Q: The target is the probable S-adenosyl-L-methionine-binding protein MTH_1797, from Euryarchaeota: MSDMEIRIRPVGVVRSPFKTRSDAPAQGRFSSEESEIHIFPEYLDAVDGLELFSHIFVLYWLHLAERNVLRVVPRGKRKKRGVFSTRAPARPNPVGLCLVELLECGEILRVRGLDALDGSPVIDIKPYYEDIDSLGF

The starting design is a 74-residue minibinder: MRITSDGVYILEYDAEEHPRNRAVVARRRGVADPTSDAALQALIAYMAGVAPPDFESTAELGDDGSITFRWRRR

Predicted starting complex, target first:
């Protein structure tokens, strides 16, 4: 019986105006800043049809984040909590999640509202479906 | 992809991945022969364009037919 290893290959790289964490907005979705996602050649076919959506989720790697953190004090709070009850970047698998507006689609995706640092590896992209992803509150 | 502790991005296409991805880029750039030097240069240019603008991209062909890209901050 062989062991299973989970391997994730980045599909592209973020180019953004944010060089350090302090440059990035606290809530990316409310930012007017634009970023690019440059897609590696082997994944270009996966972009087909993405132009039909006005909004997408971007999952990206927080490549500068600390990984041996299970509990943090959330911003504006006083007590530590488990990282899964927060969106803190320091966590066992530092995956960023950002809902963005898709402005242009091609080898380069131009988006608005991405909070990722310049050079962040992109893990995956999923379309936003209001009837599935909206809670209706 | 690997990102070293001093911030170098290392991206490798192995001997099977390299010709496939070179062919993808060749097709999108209108290069008829995916085995040509023009197709290789198109792949190298594509990967350099993915790198952030303050990084320099270099490419190294392996003896086994792989290709490795390194991005270093200028």
């Amino acid at each position: 019986m062989s062991d299973m290893e989970i391997r994730i290959r980045p599909v592209g790289v973020v180019r953004s105006p944010f060089k350090t964490r302090s440059d990035a907005p606290a809530q990316g979705r409310f930012s007017s800043e634009e970023s690019e996602i440059h897609i590696f050649p082997e994944y270009l076919d996966a972009v087909d049809g993405l132009e039909l959506f006005s909004h997408i989720f971007v999952l990206y790697w927080l490549h500068l984040a600390e990984r041996n953190v299970l509990r943090v004090v959330p911003r504006g709070k006083r007590k530590k909590r488990g990282v899964f009850s927060t969106r803190a970047p320091a966590r066992p698998n530092p995956v960023g999640l950002c809902l963005v507006e898709l402005l242009e689609c091609g080898e380069i995706l131009r988006v608005r509202g991405l909070d990722a640092l310049d050079g962040s590896p992109v893990i995956d992209i999923k379309p936003y479906y209001e009837d599935i992803d909206s809670l209706g509150f | 992809m690997r990102i070293t502790s001093d911030g170098v991005y290392i991206l490798e296409y192995d001997a099977e991945e390299h010709p496939r991805n070179r062919a993808v880029v060749a097709r999108r750039r209108g290069v008829a022969d995916p085995t040509s030097d023009a197709a290789l240069q198109a792949l190298i240019a594509y990967m350099a364009g993915v790198a952030p603008p303050d990084f320099e991209s270099t490419a190294e062909l392996g003896d086994d037919g792989s290709i490795t890209f390194r991005w270093r901050r200028r």

What does the site look like?

A: The binder's helices and strands cover a hydrophobic patch formed by target V13, F40, P41 and L44. Around it lie the target's acidic E42, E107 and D118 and basic R9, R15 and K19. All structures and binding changes here are computed predictions, not observations.

Q: Call the best design so far the parent. Weaker or stronger: the binder with Y46R and P52Q?

A: Much weaker, by prediction. Binder Y46, in the second helix, hydrogen-bonds to the target's I39 backbone and rests against its F40, P41 and L44, while binder loop residue P52 only grazes the surface. The variant has no reliable pose. Arginine probably suits that greasy patch poorly, though the swaps aren't separated.

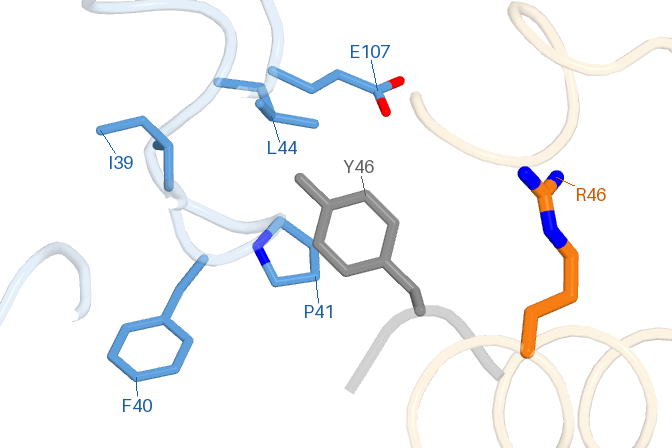
Y46R is laid onto the parent's pose near target I39, F40, P41 and L44, with the old side chain gray, the new one orange and target residues blue. Throughout, dashed lines are the polar contacts of just the one model drawn; the discussion ignores those that don't recur across predictions.

Q: Are L11Y and G49N likely to hurt the interaction?

A: Yes, they likely hurt it badly. In the parent, L11 on the second strand touches target F40, and the backbone of G49, in the second helix, hydrogen-bonds to target R15. Either larger side chain might crowd the interface, but no dependable structure emerges to show it.

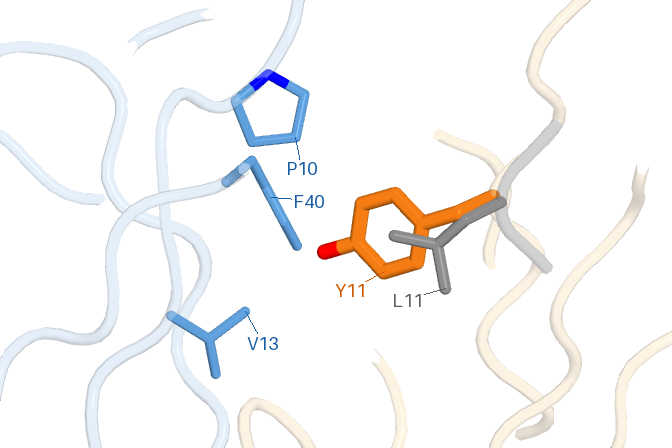
L11Y is shown with target P10, V13 and F40.

Q: Does R28Y give better affinity than the parent has?

A: No, far poorer predicted affinity, with the binder's placement uncertain. From the first helix, binder R28 lies against target L44 and forms a salt bridge with target E107. Tyrosine offers bulk but no positive charge, which may explain the loss.

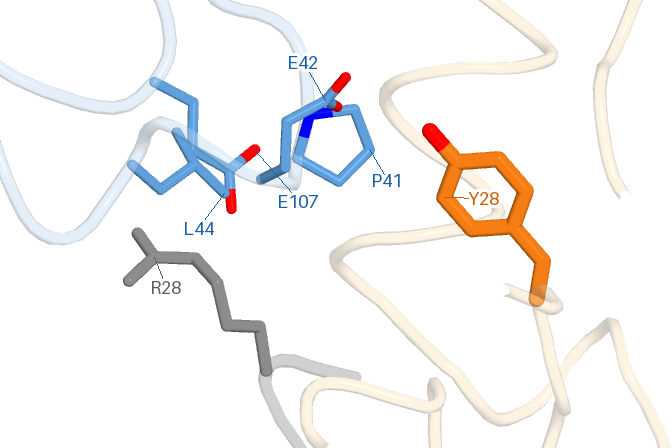
R28Y is overlaid on the parent's pose beside target P41, E42, L44 and E107.

Q: Is binding weaker or stronger with P53S?

A: Stronger, as modelled, so this becomes the parent. The binder's loop proline leans on target R15, whereas serine makes a backbone hydrogen bond to target D118. Binder P52 also settles against target G119, and binder D54 no longer sits near the like-charged target D118. Replacing proline frees a backbone NH and loosens the loop, plausibly allowing this fit.

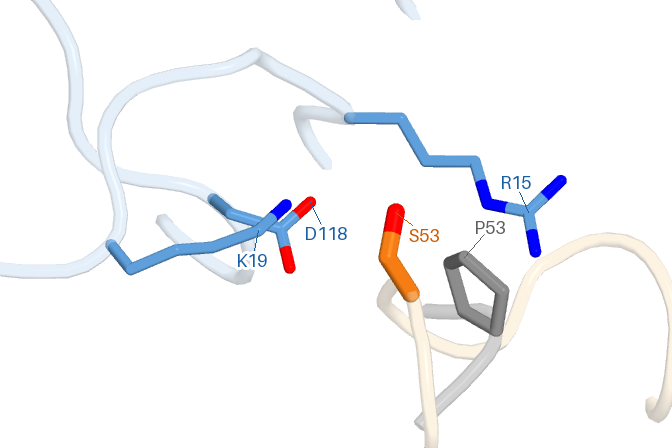
P53S is shown with target R15, K19 and D118.

Q: Is I3N likely to hurt?

A: Yes, a large loss is expected. Binder I3, on the first strand, sits against target H63. Asparagine is similar in size but polar, so it probably spoils a nonpolar contact, although the variant can't be placed with confidence.

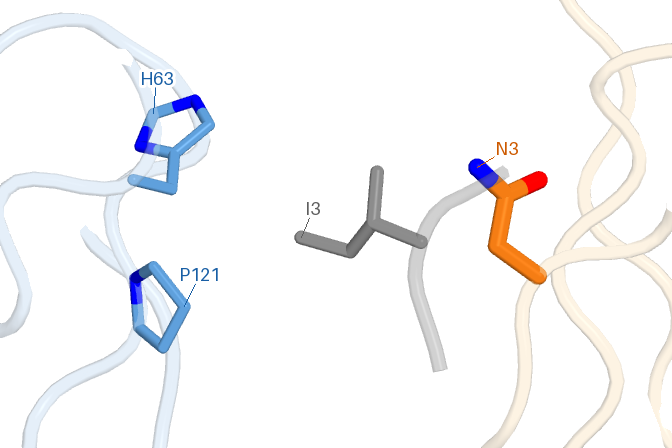
I3N is shown with target H63 and P121.

Q: Do L11I and L43R improve affinity?

A: No, computed affinity is far poorer, and no clear binding mode remains. Binder L11 contacts target F40, and binder L43, in the second helix, just brushes target P41. Altered branching at 11 or a charge beside the hydrophobic patch could be responsible.

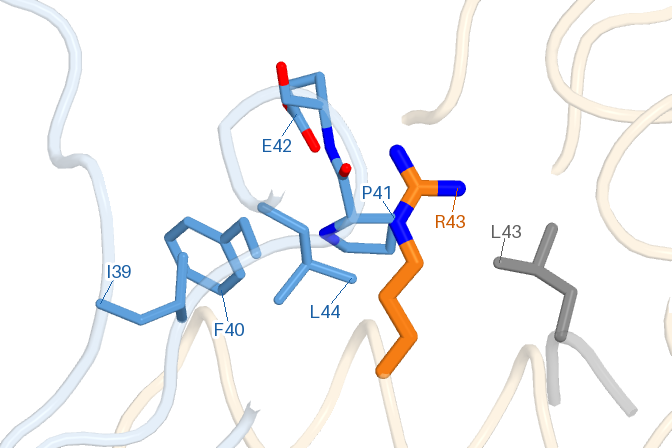
L43R is laid onto the parent's pose near target F40, P41, E42 and L44.

Q: Weaker or stronger with N21A and L43F?

A: Stronger in the prediction, and both swaps carry forward. In the binder's first helix, N21 rests on target P41 and E42, which alanine hardly reaches. Meanwhile, binder F43 presses against target P41, which leucine only skims. The ring plausibly fills spare room, but this round alone can't divide the credit.

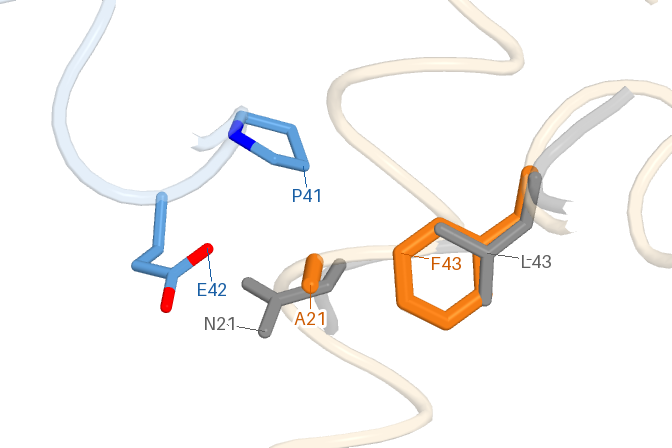
N21A and L43F are shown with target P41 and E42.

Q: Would Y9R with V25A harm the interaction?

A: Yes, it should suffer greatly. Binder Y9, on the second strand, lies on target G119 and hydrogen-bonds to its backbone, while V25 in the binder's first helix touches target P41. Losing the ring or trimming the valine could each cost packing, but the new contacts are unresolved.

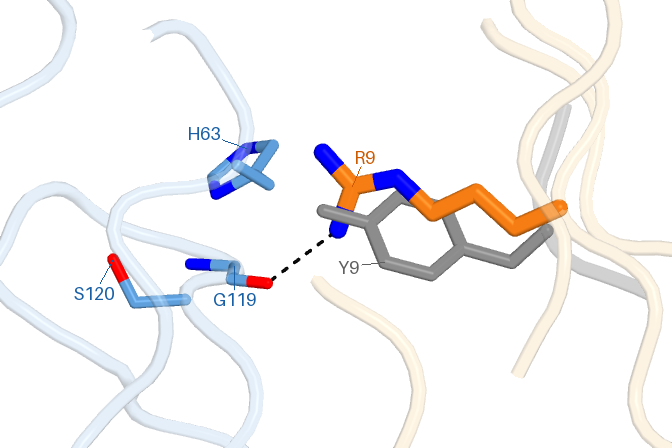
Y9R is shown with target H63, G119 and S120.

Q: Do A21M and P52V give better affinity than the parent's?

A: No, modelled affinity falls sharply, with no trustworthy pose. Binder A21 is just within reach of target P41 and E42, and binder P52 sits on target G119. Methionine may be too long there, or valine may reshape the loop.

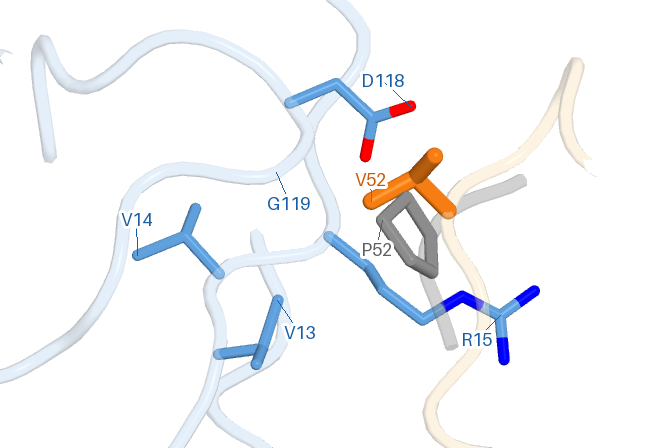
P52V is shown with target V13, R15, D118 and G119.

Q: Weaker or stronger: R28Q together with Y46R?

A: Predicted to be far weaker. Glutamine can't reproduce binder R28's salt bridge to target E107, and arginine replaces the binder ring covering target P41 and L44. The geometry is uncertain, and although Y46R again accompanies a steep loss, it again has a partner.

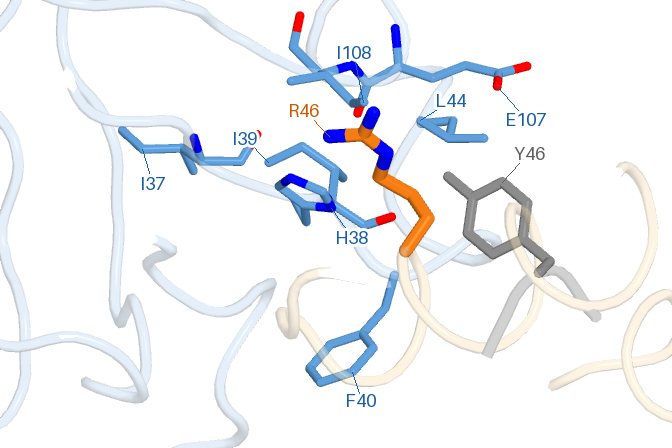
Y46R is overlaid on the parent's pose near target I39, F40, L44 and E107.

Q: Is F43L likely to hurt?

A: Yes, it likely weakens binding, so the parent keeps F43. Going back to leucine reduces the packing against target P41 to a glancing touch. Because binder A21 stays, this round isolates position 43 and supports a contribution from the ring itself.

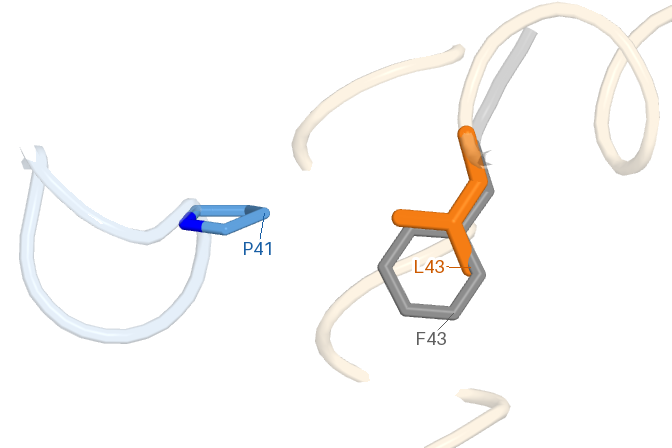
F43L is shown with target P41.

Q: Does affinity improve with R28K and A51D?

A: No, it is expected to be much poorer, and the binder finds no convincing position. Lysine keeps the charge but may not span target L44 and E107 as arginine does. Binder loop residue A51 hydrogen-bonds through its backbone to target R15, an arrangement aspartate might disturb. Either swap could be the cause.

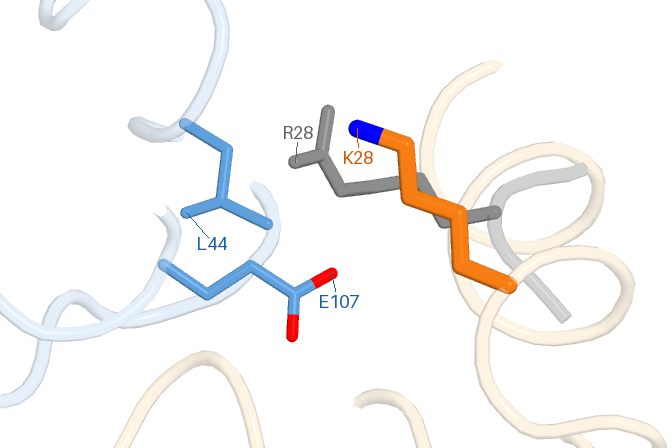
R28K is laid onto the parent's pose beside target L44 and E107.

Q: Weaker or stronger with R29E?

A: Much weaker, as computed. R29, in the binder's first helix, forms a salt bridge with target E107, whereas glutamate makes no lasting target contact. Binder G49 also loses a backbone hydrogen bond to target H38. Reversing the charge probably turns attraction into repulsion.

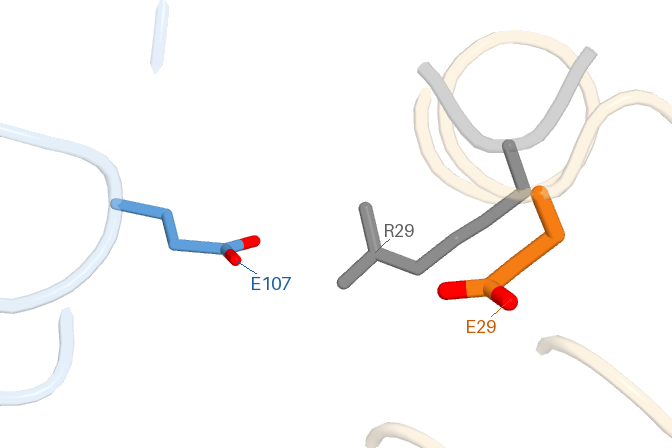
R29E is shown with target E107.

Q: Are Y13D and S53D likely to damage the interaction?

A: Yes, severe damage is predicted. Y13, on the binder's second strand, touches and hydrogen-bonds to target E42, while binder S53 bonds through its backbone to target D118. Each swap puts an acid near an acid, so repulsion is a reasonable guess, without a firm pose to check.

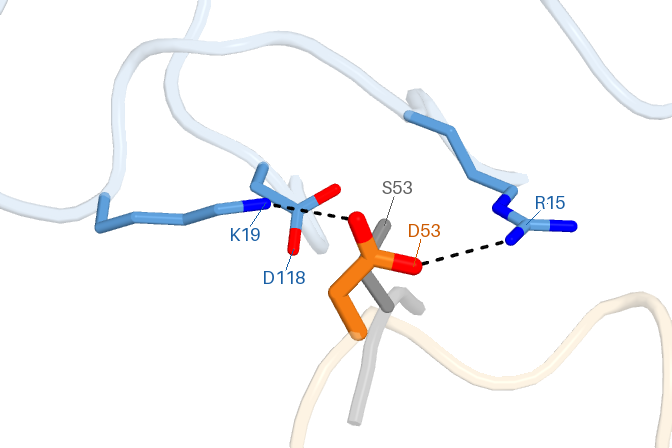
S53D is shown with target R15, K19 and D118.

Q: Do G49N and V50A give better affinity than the parent has?

A: Yes, better predicted affinity, making this the new parent. In the binder's second helix, N49 keeps the backbone hydrogen bond to target R15 but loses the one to target H38. Binder A50 still touches target H38 but gives up valine's contacts with target V13 and F40, while binder Y46 gains contact with target E107.

The helix may settle differently, though these contacts don't fully explain the gain. G49N also appears in the earlier loss with L11Y, which suggests that either L11Y is at fault there or asparagine's effect depends on its neighbours.

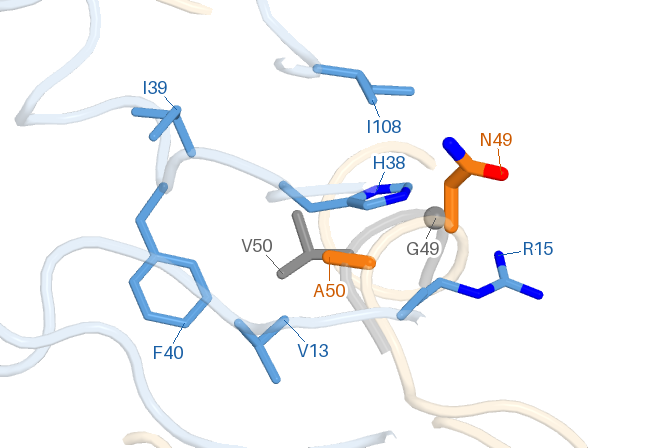
V50A and G49N are shown with target V13, R15, H38 and F40.

Q: Weaker or stronger with R20E and V31I?

A: Neither: modelled binding is about the same, and the parent stays. Binder position 20, in the first helix, and position 31, in a loop, make no persistent target contact before or after. That is probably why even a charge reversal is tolerated.

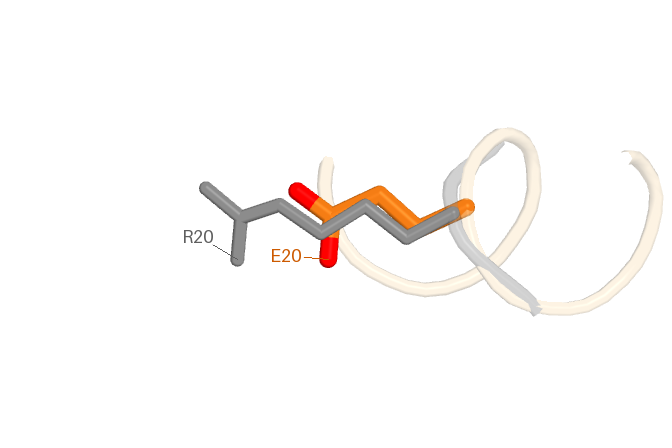
R20E is shown with no target residue close enough to draw.

Q: Are S5P and D37E likely to hurt?

A: No, the predicted interaction stays about the same, and neither swap is kept. Binder position 5, in a loop, and position 37, in the second helix, don't steadily engage the target in either form. Binder Y9 loses a hydrogen bond to target H63, apparently at little cost.

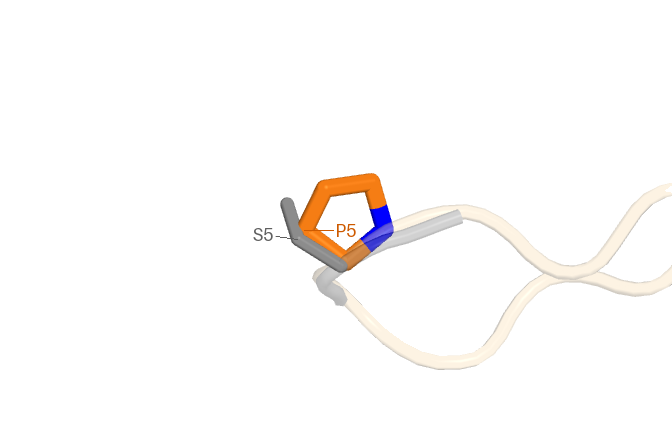
S5P is shown with no target residue near enough to draw.

Q: Which design comes out best overall?

A: The one carrying N21A, L43F, G49N, V50A and P53S. It is predicted to bind far better than the start, with a confidently modelled interface.

Its sequence is: MRITSDGVYILEYDAEEHPRARAVVARRRGVADPTSDAALQAFIAYMANAAPSDFESTAELGDDGSITFRWRRR

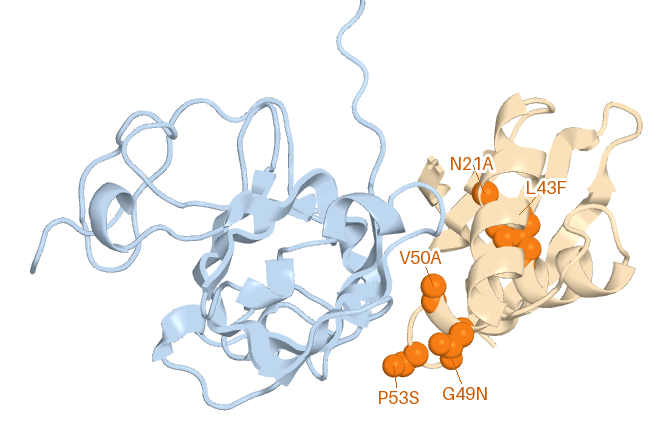
The final complex is shown with the target pale blue, the binder pale orange and side chains that differ from the start as orange spheres.

Q: What does this target want from a binder?

A: The predictions favor nonpolar cover over target F40, P41 and L44, supplied by binder residues including L11, V24, V25, F43, Y46, M47 and W71. Phenylalanine over leucine at 43 has direct support. The case for L11, V25 and Y46 rests on paired swaps, and for the others on contacts alone.

Around that patch, they favor arginines at binder 28 and 29 facing target E107, a hydrophobic residue at binder 3 against target H63, and serine over proline at binder 53, where the backbone can reach target D118. Binder Y9 and Y13 seem worth keeping for their packing and hydrogen bonds with target G119 and E42, and binder N49 and A50 are favored as a pair.

They argue against acids facing target E107 and, less certainly, against acids near target E42 or D118 and arginines over the hydrophobic patch. The swaps tried away from the interface leave predicted binding about where it is.